# Redesigning a nanobody against the MPN domain of Rpic_2712

The binder covered a surface where helices, strands and loops meet, mixing hydrophobic side chains with charged groups and exposed backbone. That surface belongs to the MPN domain of Rpic_2712, a UPF0758 protein from Ralstonia pickettii. All structures and outcomes here were computed, and none was checked by experiment.

Target: TFESAQSVKDFLRLTLGHRPHEVFACFFLDVRHRLIAWEELFRGTLTEARVYPREIAKRALHHNAAAVILAHNHPTGNTEPSESDVILTRELCRALAMLDVIVLDHMIVGRNHVYGFLEHGKM

Starting nanobody: DVQLQASGGGSVQAGGSLRLSCVASQNLNRFVEMGWYRQVPGSQRERVALIRPYGDSYAGSVEGRFTISRDNAKNSIYLQMNNLKPEDSAVYYCRAVDYNSYWGQGTQVTVSS

Modelled complex:
């Protein structure tokens, strides 16, 4: 159960922190923000054209999720969000909100550090 | 550890205005979403308005009449309610969301014809 951003960061550091490729993944959460499922949805170089809101929406509806947490790693170890990351996050927030699914956070995972959008006011 | 205190309810005649306030015990930037909901006895709480970085949202029944806003310096959100109708009568609750969901105590709004 994820009751804080730190719990999510700890999980992500262990699961995505050492991946040699970019991976985009989602936590799907119920109405009480309890974890339903964790899925790795996209692999390889991540661009706006390769992370499709409709695919994330399909999985959220499949799980009857009320909320999601977005995550991806930067194999280089740099956790600063790119302009594309910020734009994508806002697009996903808007798209999922139309389905009554809230995006709680977006985590960028590096080798030894995880950057949270929410704590940095980037949502 | 988050507390929300709602206030500003009262009785008004149809066509009148009220402004609801909700003060949070934490900086508002902590939350991904905040908003107002309302409940009539015997019914479920319904969403009235949400304030979010990627855009505000309103229930169709209040759009054009209600405006949600925030003041970060006062850790507060507001609901400006104009042209009130009897069907707007309800207990209004504010809500804030981070990894958890937090609710304020309700404030009664009563609109008489």
């Amino acid at each position: 159960t994820f009751e804080s951003a730190q719990s999510v960061k700890d999980f992500l550091r262990l699961t995505l922190g050492h991946r040699p490729h970019e991976v985009f993944a989602c936590f799907f959460l119920d109405v009480r923000h309890r974890l339903i499922a964790w899925e790795e949805l996209f692999r390889g170089t991540l661009t706006e054209a390769r992370v499709y809101p409709r695919e994330i929406a399909k999985r959220a509806l499949h799980h009857n999720a009320a909320a999601v947490i977005l995550a991806h790693n930067h194999p280089t170890g740099n956790t600063e969000p790119s302009e594309s990351d910020v734009i994508l996050t806002r697009e996903l927030c808007r798209a999922l909100a139309m389905l009554d699914v809230i995006v709680l956070d977006h985590m960028i995972v590096g080798r030894n550090h995880v950057y949270g959008f929410l704590e940095h006011g980037k949502m | 550890d988050v507390q929300l205190q709602a206030s500003g309810g009262g009785s008004v005649q149809a066509g009148g205005s009220l402004r609801l306030s909700c003060v949070a015990s934490q900086n508002l930037n902590r939350f991904v979403e905040m908003g107002w909901y309302r409940q009539v006895p015997g019914s479920q709480r319904e969403r009235v308005a949400l304030i979010r970085p990627y855009g505000d949202s309103y229930a169709g029944s209040v759009e054009g009449r209600f405006t949600i806003s925030r003041d970060n310096a006062k850790n507060s959100i507001y609901l400006q309610m104009n042209n009130l109708k009897p069907e707007d009568s309800a207990v209004y609750y504010c809500r804030a969301v981070d990894y958890n969901s937090y609710w304020g105590q309700g404030t009664q709004v009563t609109v008489s014809s």

Numbering runs sequentially along each chain, without an antibody scheme. Every change was made in the binder, and each round was compared with the baseline, the best design so far.

## Round 1

F31V, V32Y, P53I and Y54W altered CDR1 and CDR2. F31 had grazed target L118, V32 lay against target I102, L104 and M123, P53 against M123, and Y54 against C93 and R94.

Under these changes, predicted affinity fell sharply. No reliable pose emerged, perhaps because the larger side chains crowded the interface.

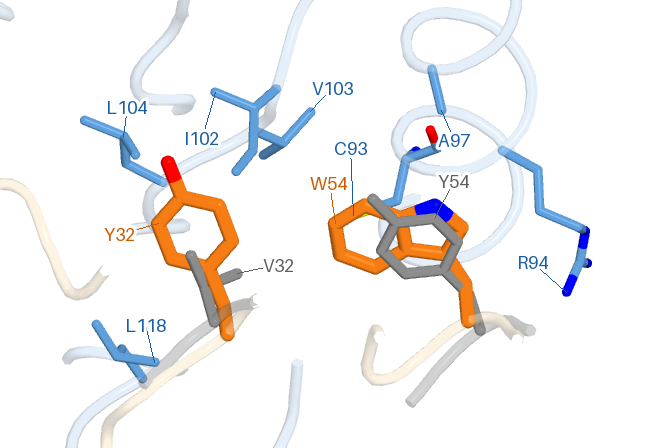
Y54W and V32Y overlaid on the baseline pose near target C93, R94 and I102, with old side chains gray, new ones orange and target residues blue. The close-ups each come from a single predicted structure, whose polar contacts are dashed; the text follows the consensus of the predictions, so the two can differ.

## Round 2

E33W, P53W and Y99W introduced tryptophans. E33 had touched target I102, and P53 target M123. Y99, in CDR3, nestled among target S4, A5, V8, I69, D105 and L118, hydrogen-bonding to D105 and, through backbone, to H33.

The set seemed to hurt predicted binding badly. The pose became uncertain, possibly from so much added bulk.

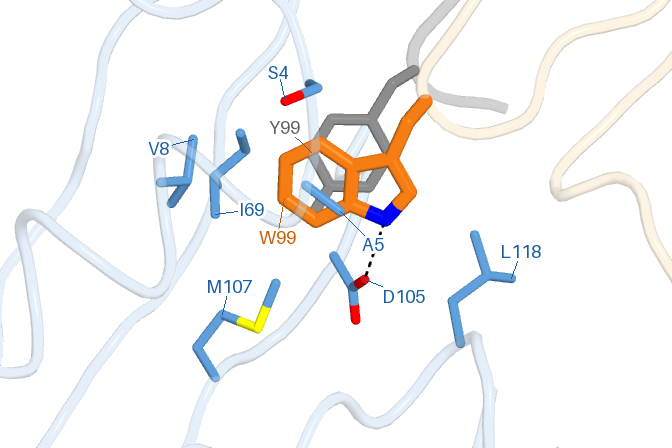
Y99W with target A5, V8, I69 and D105.

## Round 3

R52N, D98N and Y99S replaced binder R52, which brushed target A97, binder D98, which brushed target H33, L104 and L118, and the pocket tyrosine.

The consequence was greatly weakened predicted binding, with no dependable pose. Serine probably left the pocket underfilled, though it was not tested alone.

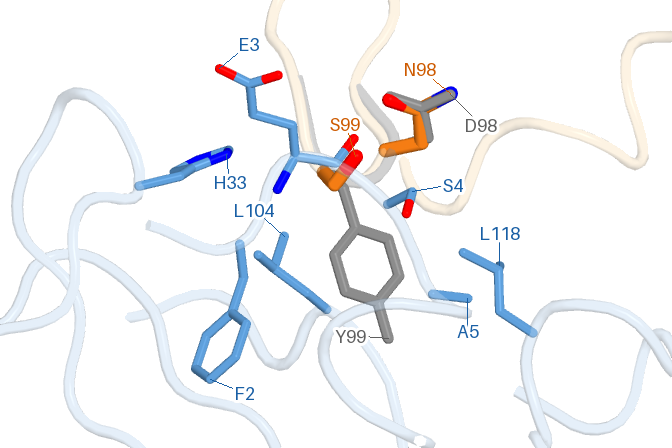
Y99S and D98N overlaid on the baseline pose near target A5, H33 and L118.

## Round 4

N29H, R30S and D98E changed residues that all lightly touched target L118, with binder D98 also near target H33 and L104.

The variant's modelled grip was far looser than before. It could not be placed reliably, which such faint original contacts did not explain.

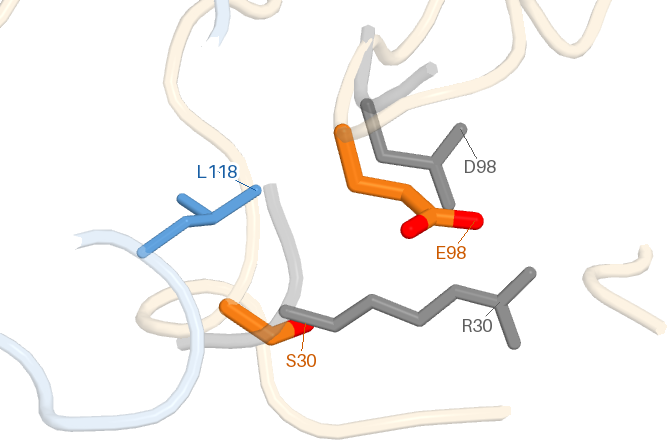
D98E and R30S with target L118.

## Round 5

R30P, E33I, R52I and Y99W combined another pocket change with replacements at contacts to target L118, I102 and A97, respectively.

When these entered the baseline, predicted binding declined steeply and the pose was unresolved. Removing charged groups and the tyrosine hydroxyl together left several possible causes.

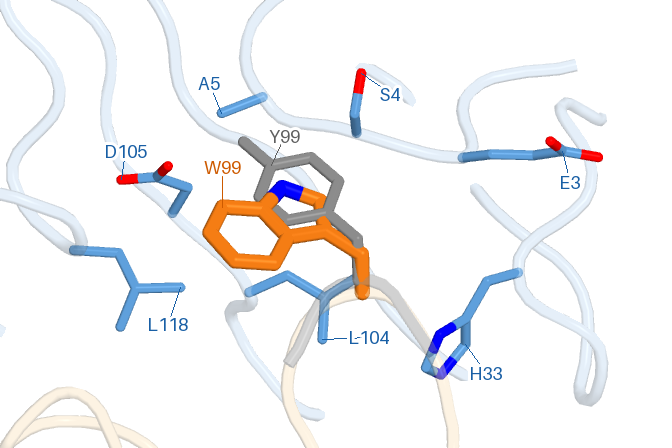
Y99W overlaid on the baseline pose near target A5, H33 and D105.

## Round 6

N29L, V97E and D98I altered light contacts around target L118, plus the packing of binder V97 against target I102.

They yielded a binder predicted to grip much less firmly, without a settled pose. A charge beside hydrophobic target I102 may have been costly.

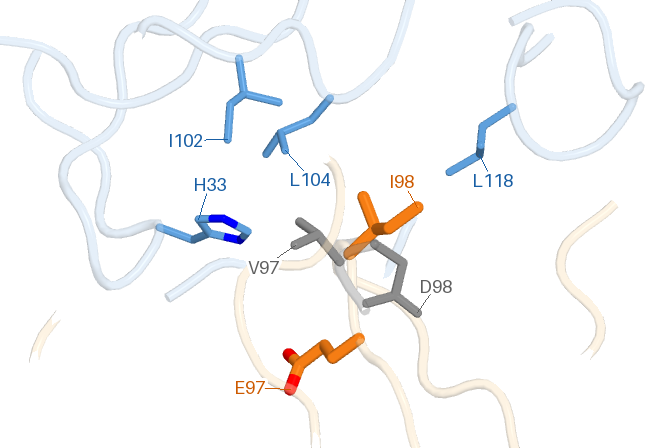
D98I and V97E with target H33, I102 and L104.

## Round 7

R30K, D98N and N100Q were conservative changes. Binder R30 and D98 had skimmed target L118, while binder N100 hydrogen-bonded to the backbone of target E3.

Under this trio, predicted affinity moved upward, and it became the baseline. The contacts stayed the same and so did not explain the gain. D98N was tolerated here, pointing suspicion in round 3 toward its companions.

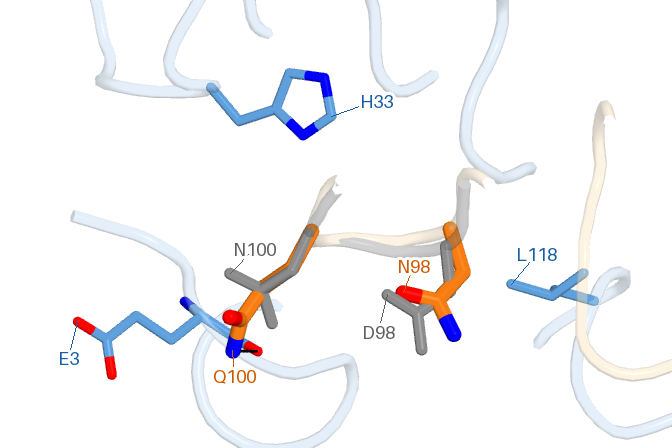
D98N and N100Q with target E3, H33 and L118.

## Round 8

P53N, S57L and Q100G came next. P53 had rested on target M123, S57 had no persistent contact, and Q100 bonded to the backbone of target E3.

These changes seemed to help predicted binding and were carried forward. Binder N53 still packed against target M123 and added a hydrogen bond to its backbone, a plausible benefit of an amide. Binder L57 found no stable partner, and G100 merely grazed target H33, so the E3 bond appeared dispensable.

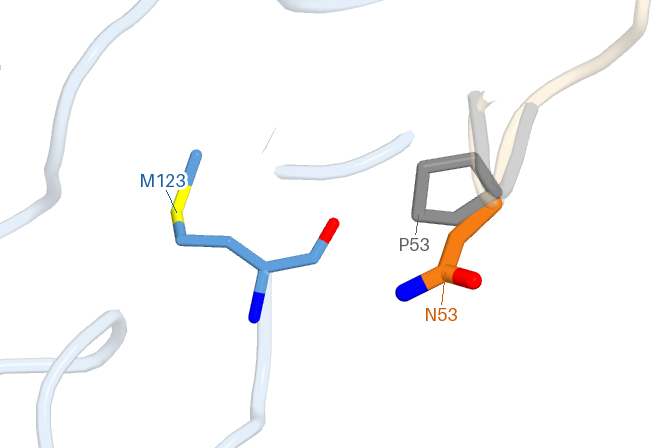
P53N with target M123.

## Round 9

E33D, Y99S and G100T shortened the side chain touching target I102, removed the pocket ring and enlarged the glycine near target H33.

Predicted binding was severely weakened, and no convincing pose remained. As in round 3, an underfilled pocket was a likely contributor.

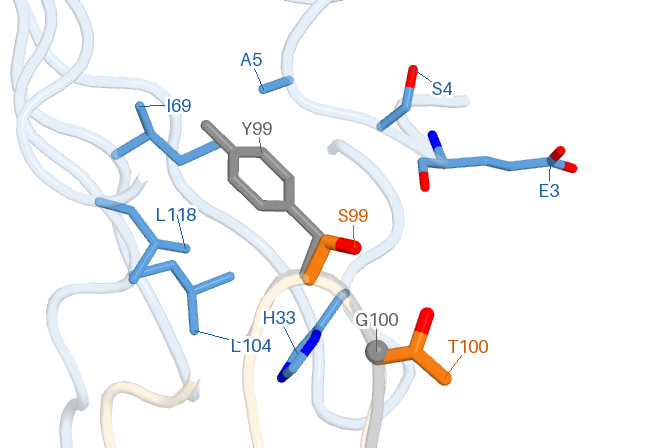
Y99S and G100T overlaid on the baseline pose near target A5, H33 and I69.

## Round 10

V32P, Y54R, G55V and D56P mainly altered CDR2. V32 had packed against target I102, L104, L118 and M123. Y54 lay on target C93, R94 and A97, with a backbone hydrogen bond to R94. G55 and D56 lacked steady partners.

This variant's predicted grip was tighter than before, making it the baseline. Binder P32 retained target L104 and L118, V55 covered target R94 and A97, and P56 stayed uninvolved. Binder R54 bonded to the backbone of target M123, although its charge sat near target R90.

Neighbours shifted too. Binder R52 now packed on target A97 and D100 and bonded to the A97 backbone, N53 left target M123 for C93 and V103, and V97 lost target I102. A reseated CDR2 may explain the gain, but no single change could be credited.

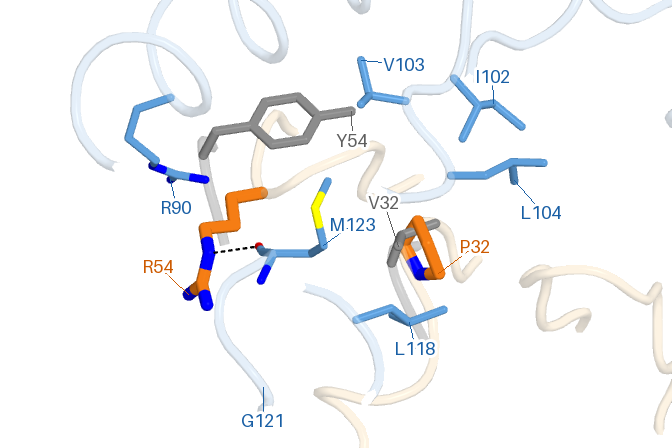
V32P and Y54R with target R90, L104, L118 and M123.

## Round 11

N29Y, N53R and R54S followed. N29 had skimmed target L118 and G121. N53 packed on target C93 and V103, bonding to the V103 backbone, while R54 bonded to target M123.

With these introduced, modelled binding declined heavily. Binder Y29 packed on target G121, R53 on target C93 and M123, and S54 only brushed target R94. Losing the bonds to target V103 and M123 probably outweighed relief from charge repulsion.

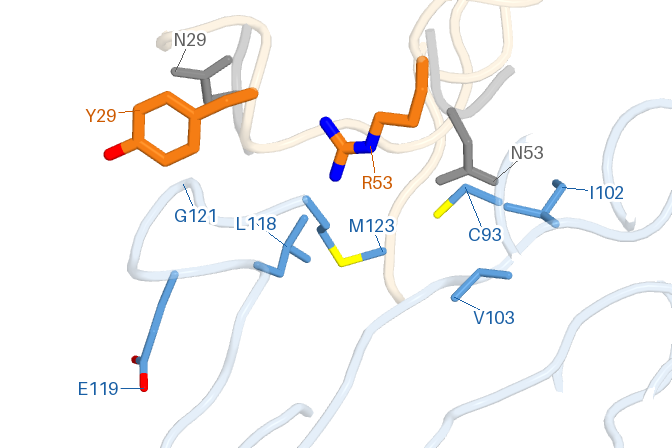
N53R and N29Y with target C93, V103, G121 and M123.

## Round 12

N98P, Y99Q and G100Y rewrote the pocket tyrosine and its neighbours, both of which lightly touched target H33.

They yielded a far less firm predicted grip. Binder Q99 kept only target A5 and the backbone bond to H33, and P98 lost its touch on target L118. Binder Y100 packed and bonded at target E3, but apparently this could not offset a largely vacated pocket.

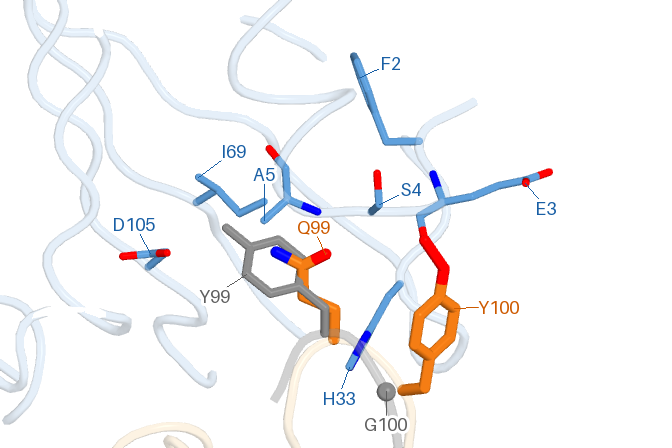
Y99Q and G100Y with target E3, A5, H33 and D105.

## Round 13

R52M, N53F and Y99Q changed well-connected residues. R52 had bonded to target A97 and formed a salt bridge with target D100, N53 bonded to target V103, and Y99 filled the pocket.

Under these changes, computed affinity dropped far, leaving no trustworthy pose. Methionine and phenylalanine side chains cannot supply such polar links, which may have compounded the missing tyrosine.

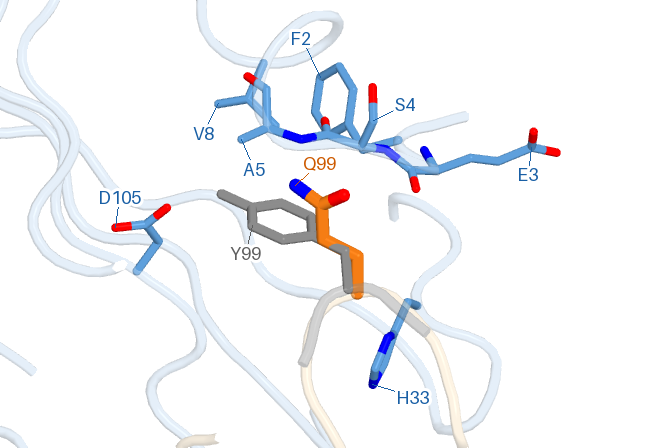
Y99Q overlaid on the baseline pose near target A5, V8 and D105.

## Round 14

F31M, P32N and L57F replaced a faint contact with target L118, packing on target L104 and L118, and faint contacts with target A97 and M98, respectively.

The set seemed to hurt predicted binding greatly. Yet binder N32 bonded to the backbone of target V103 and L104, and F57 packed on target A97 and M98, while M31 still grazed L118. Binder N32 no longer reached target L118, and Y99 lost target I69, so the new contacts may have disturbed the fit.

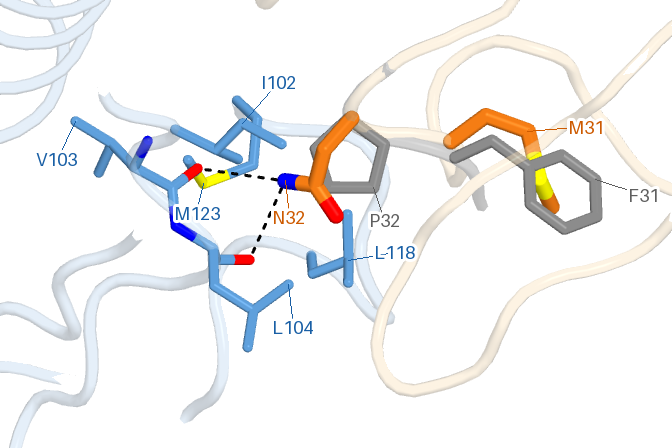
P32N and F31M with target V103, L104 and L118.

## Round 15

K30G, P32V, N53Q and R54Y included two returns to starting residues. K30, N53 and R54 had bonded to the backbone of target E119, V103 and M123, respectively, and P32 lay on target L104 and L118.

The result was much weaker predicted binding. Binder V32 added target I102, Q53 kept the asparagine's contacts, and Y54 hydrogen-bonded to target R90. However, G30 lost the bond to target E119, R52 its bond to target A97, and Y99 its contact with target I69. Those losses may have mattered more.

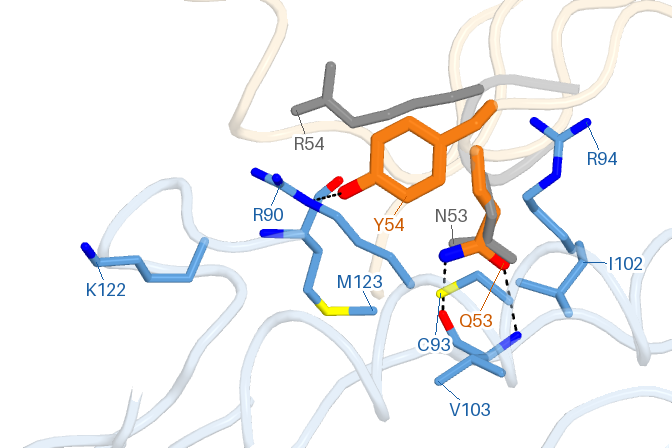
N53Q and R54Y with target R90, C93, V103 and M123.

## Round 16

R52G, L57A and Y99L shrank the arginine paired with target D100, the leucine skimming target A97 and M98, and the pocket tyrosine.

The predicted grip was much looser than before, with no clear pose. Glycine cannot form a salt bridge, and leucine lacks a hydroxyl for target D105, so both plausibly contributed.

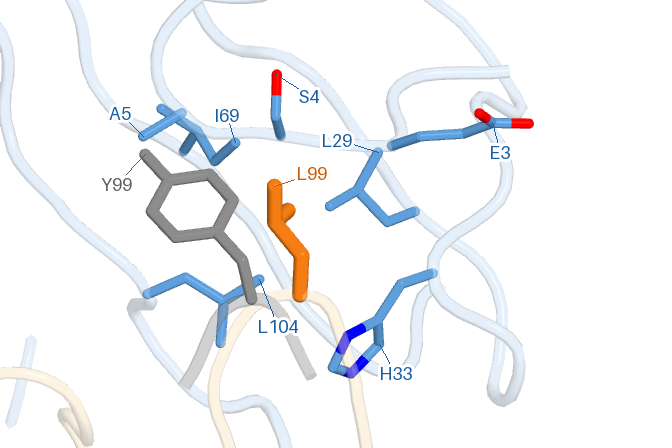
Y99L with target A5, H33 and I69.

## Round 17

N53R, R54E and Y99L replaced the binder's hydrogen-bonding partners for target V103, M123 and D105.

When they were introduced, predicted binding deteriorated sharply and the pose was indeterminate. Glutamate might suit target R90, but any benefit was hidden in this combination.

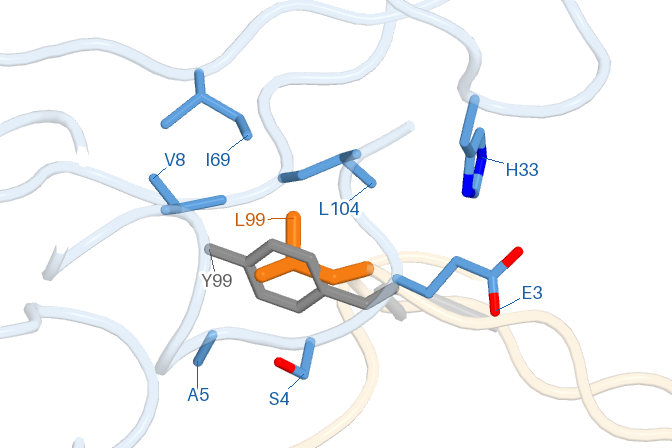
Y99L with target A5, V8 and I69.

## Round 18

P32E, E33K and N53Y altered residues lying against target L104 and L118, I102, and C93 and V103, respectively.

This produced a binder predicted to hold far less firmly, with no credible pose. Charge against the target's leucines, or bulk beside its V103, could have been responsible.

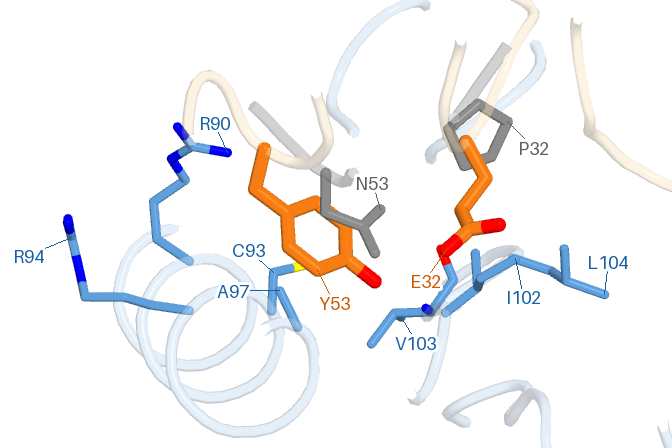
N53Y and P32E overlaid on the baseline pose near target C93, V103 and L104.

## Round 19

N53Q, R54Y and Y99W revisited the binder's links to target V103, M123 and D105.

Under these changes, predicted affinity fell markedly. Binder Q53 and Y54 kept the bonds to the target backbone. W99 occupied the pocket and reached target M107, but lost L118 and the hydrogen bond to D105. Binder R52 again lost its bond to target A97, as in round 15, so the tryptophan could not be blamed alone.

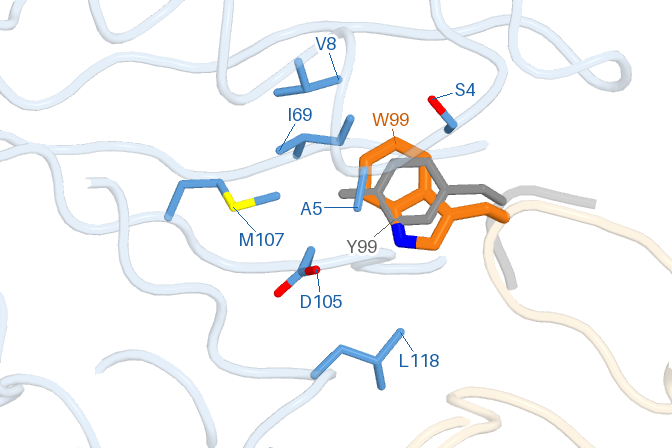
Y99W with target I69, D105, M107 and L118.

## The best design and what the target wants

The round 10 design was best, with a confidently modelled interface and predicted binding far above the start. It carried R30K, V32P, P53N, Y54R, G55V, D56P, S57L, D98N and N100G.

Final nanobody: DVQLQASGGGSVQAGGSLRLSCVASQNLNKFPEMGWYRQVPGSQRERVALIRNRVPLYAGSVEGRFTISRDNAKNSIYLQMNNLKPEDSAVYYCRAVNYGSYWGQGTQVTVSS

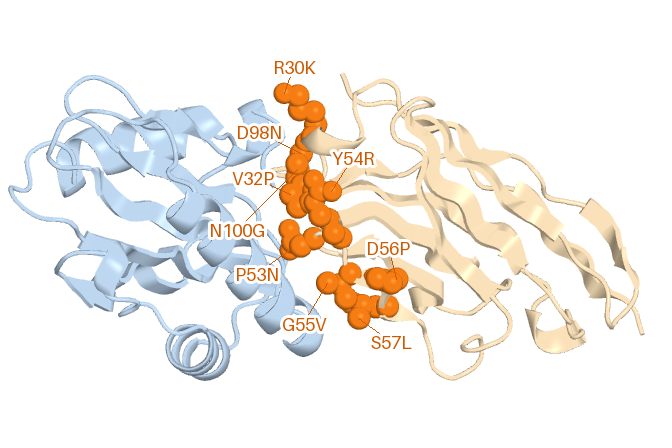
The final complex, with the target pale blue, the binder pale orange and side chains differing from the start as orange spheres.

The predictions favor tyrosine at binder position 99, with a ring to pack among target A5, V8, I69 and L118 and a hydroxyl suited to D105. Every variant replacing it fared far worse, though always alongside other changes.

Around that anchor, they favor binder R47 and R52 pairing with target D100, and polar side chains at K30, N53 and R54 reaching the backbone of target E119, V103 and M123. Compact nonpolar residues suited binder position 32, against target L104 and L118, and position 55, against target R94 and A97. Binder E33 remained against target I102.

The predictions argue against stripping the charge from binder R52, adding charge against the hydrophobic patch, or introducing several bulky residues together. Extra contacts were no guarantee of improvement when existing ones were lost.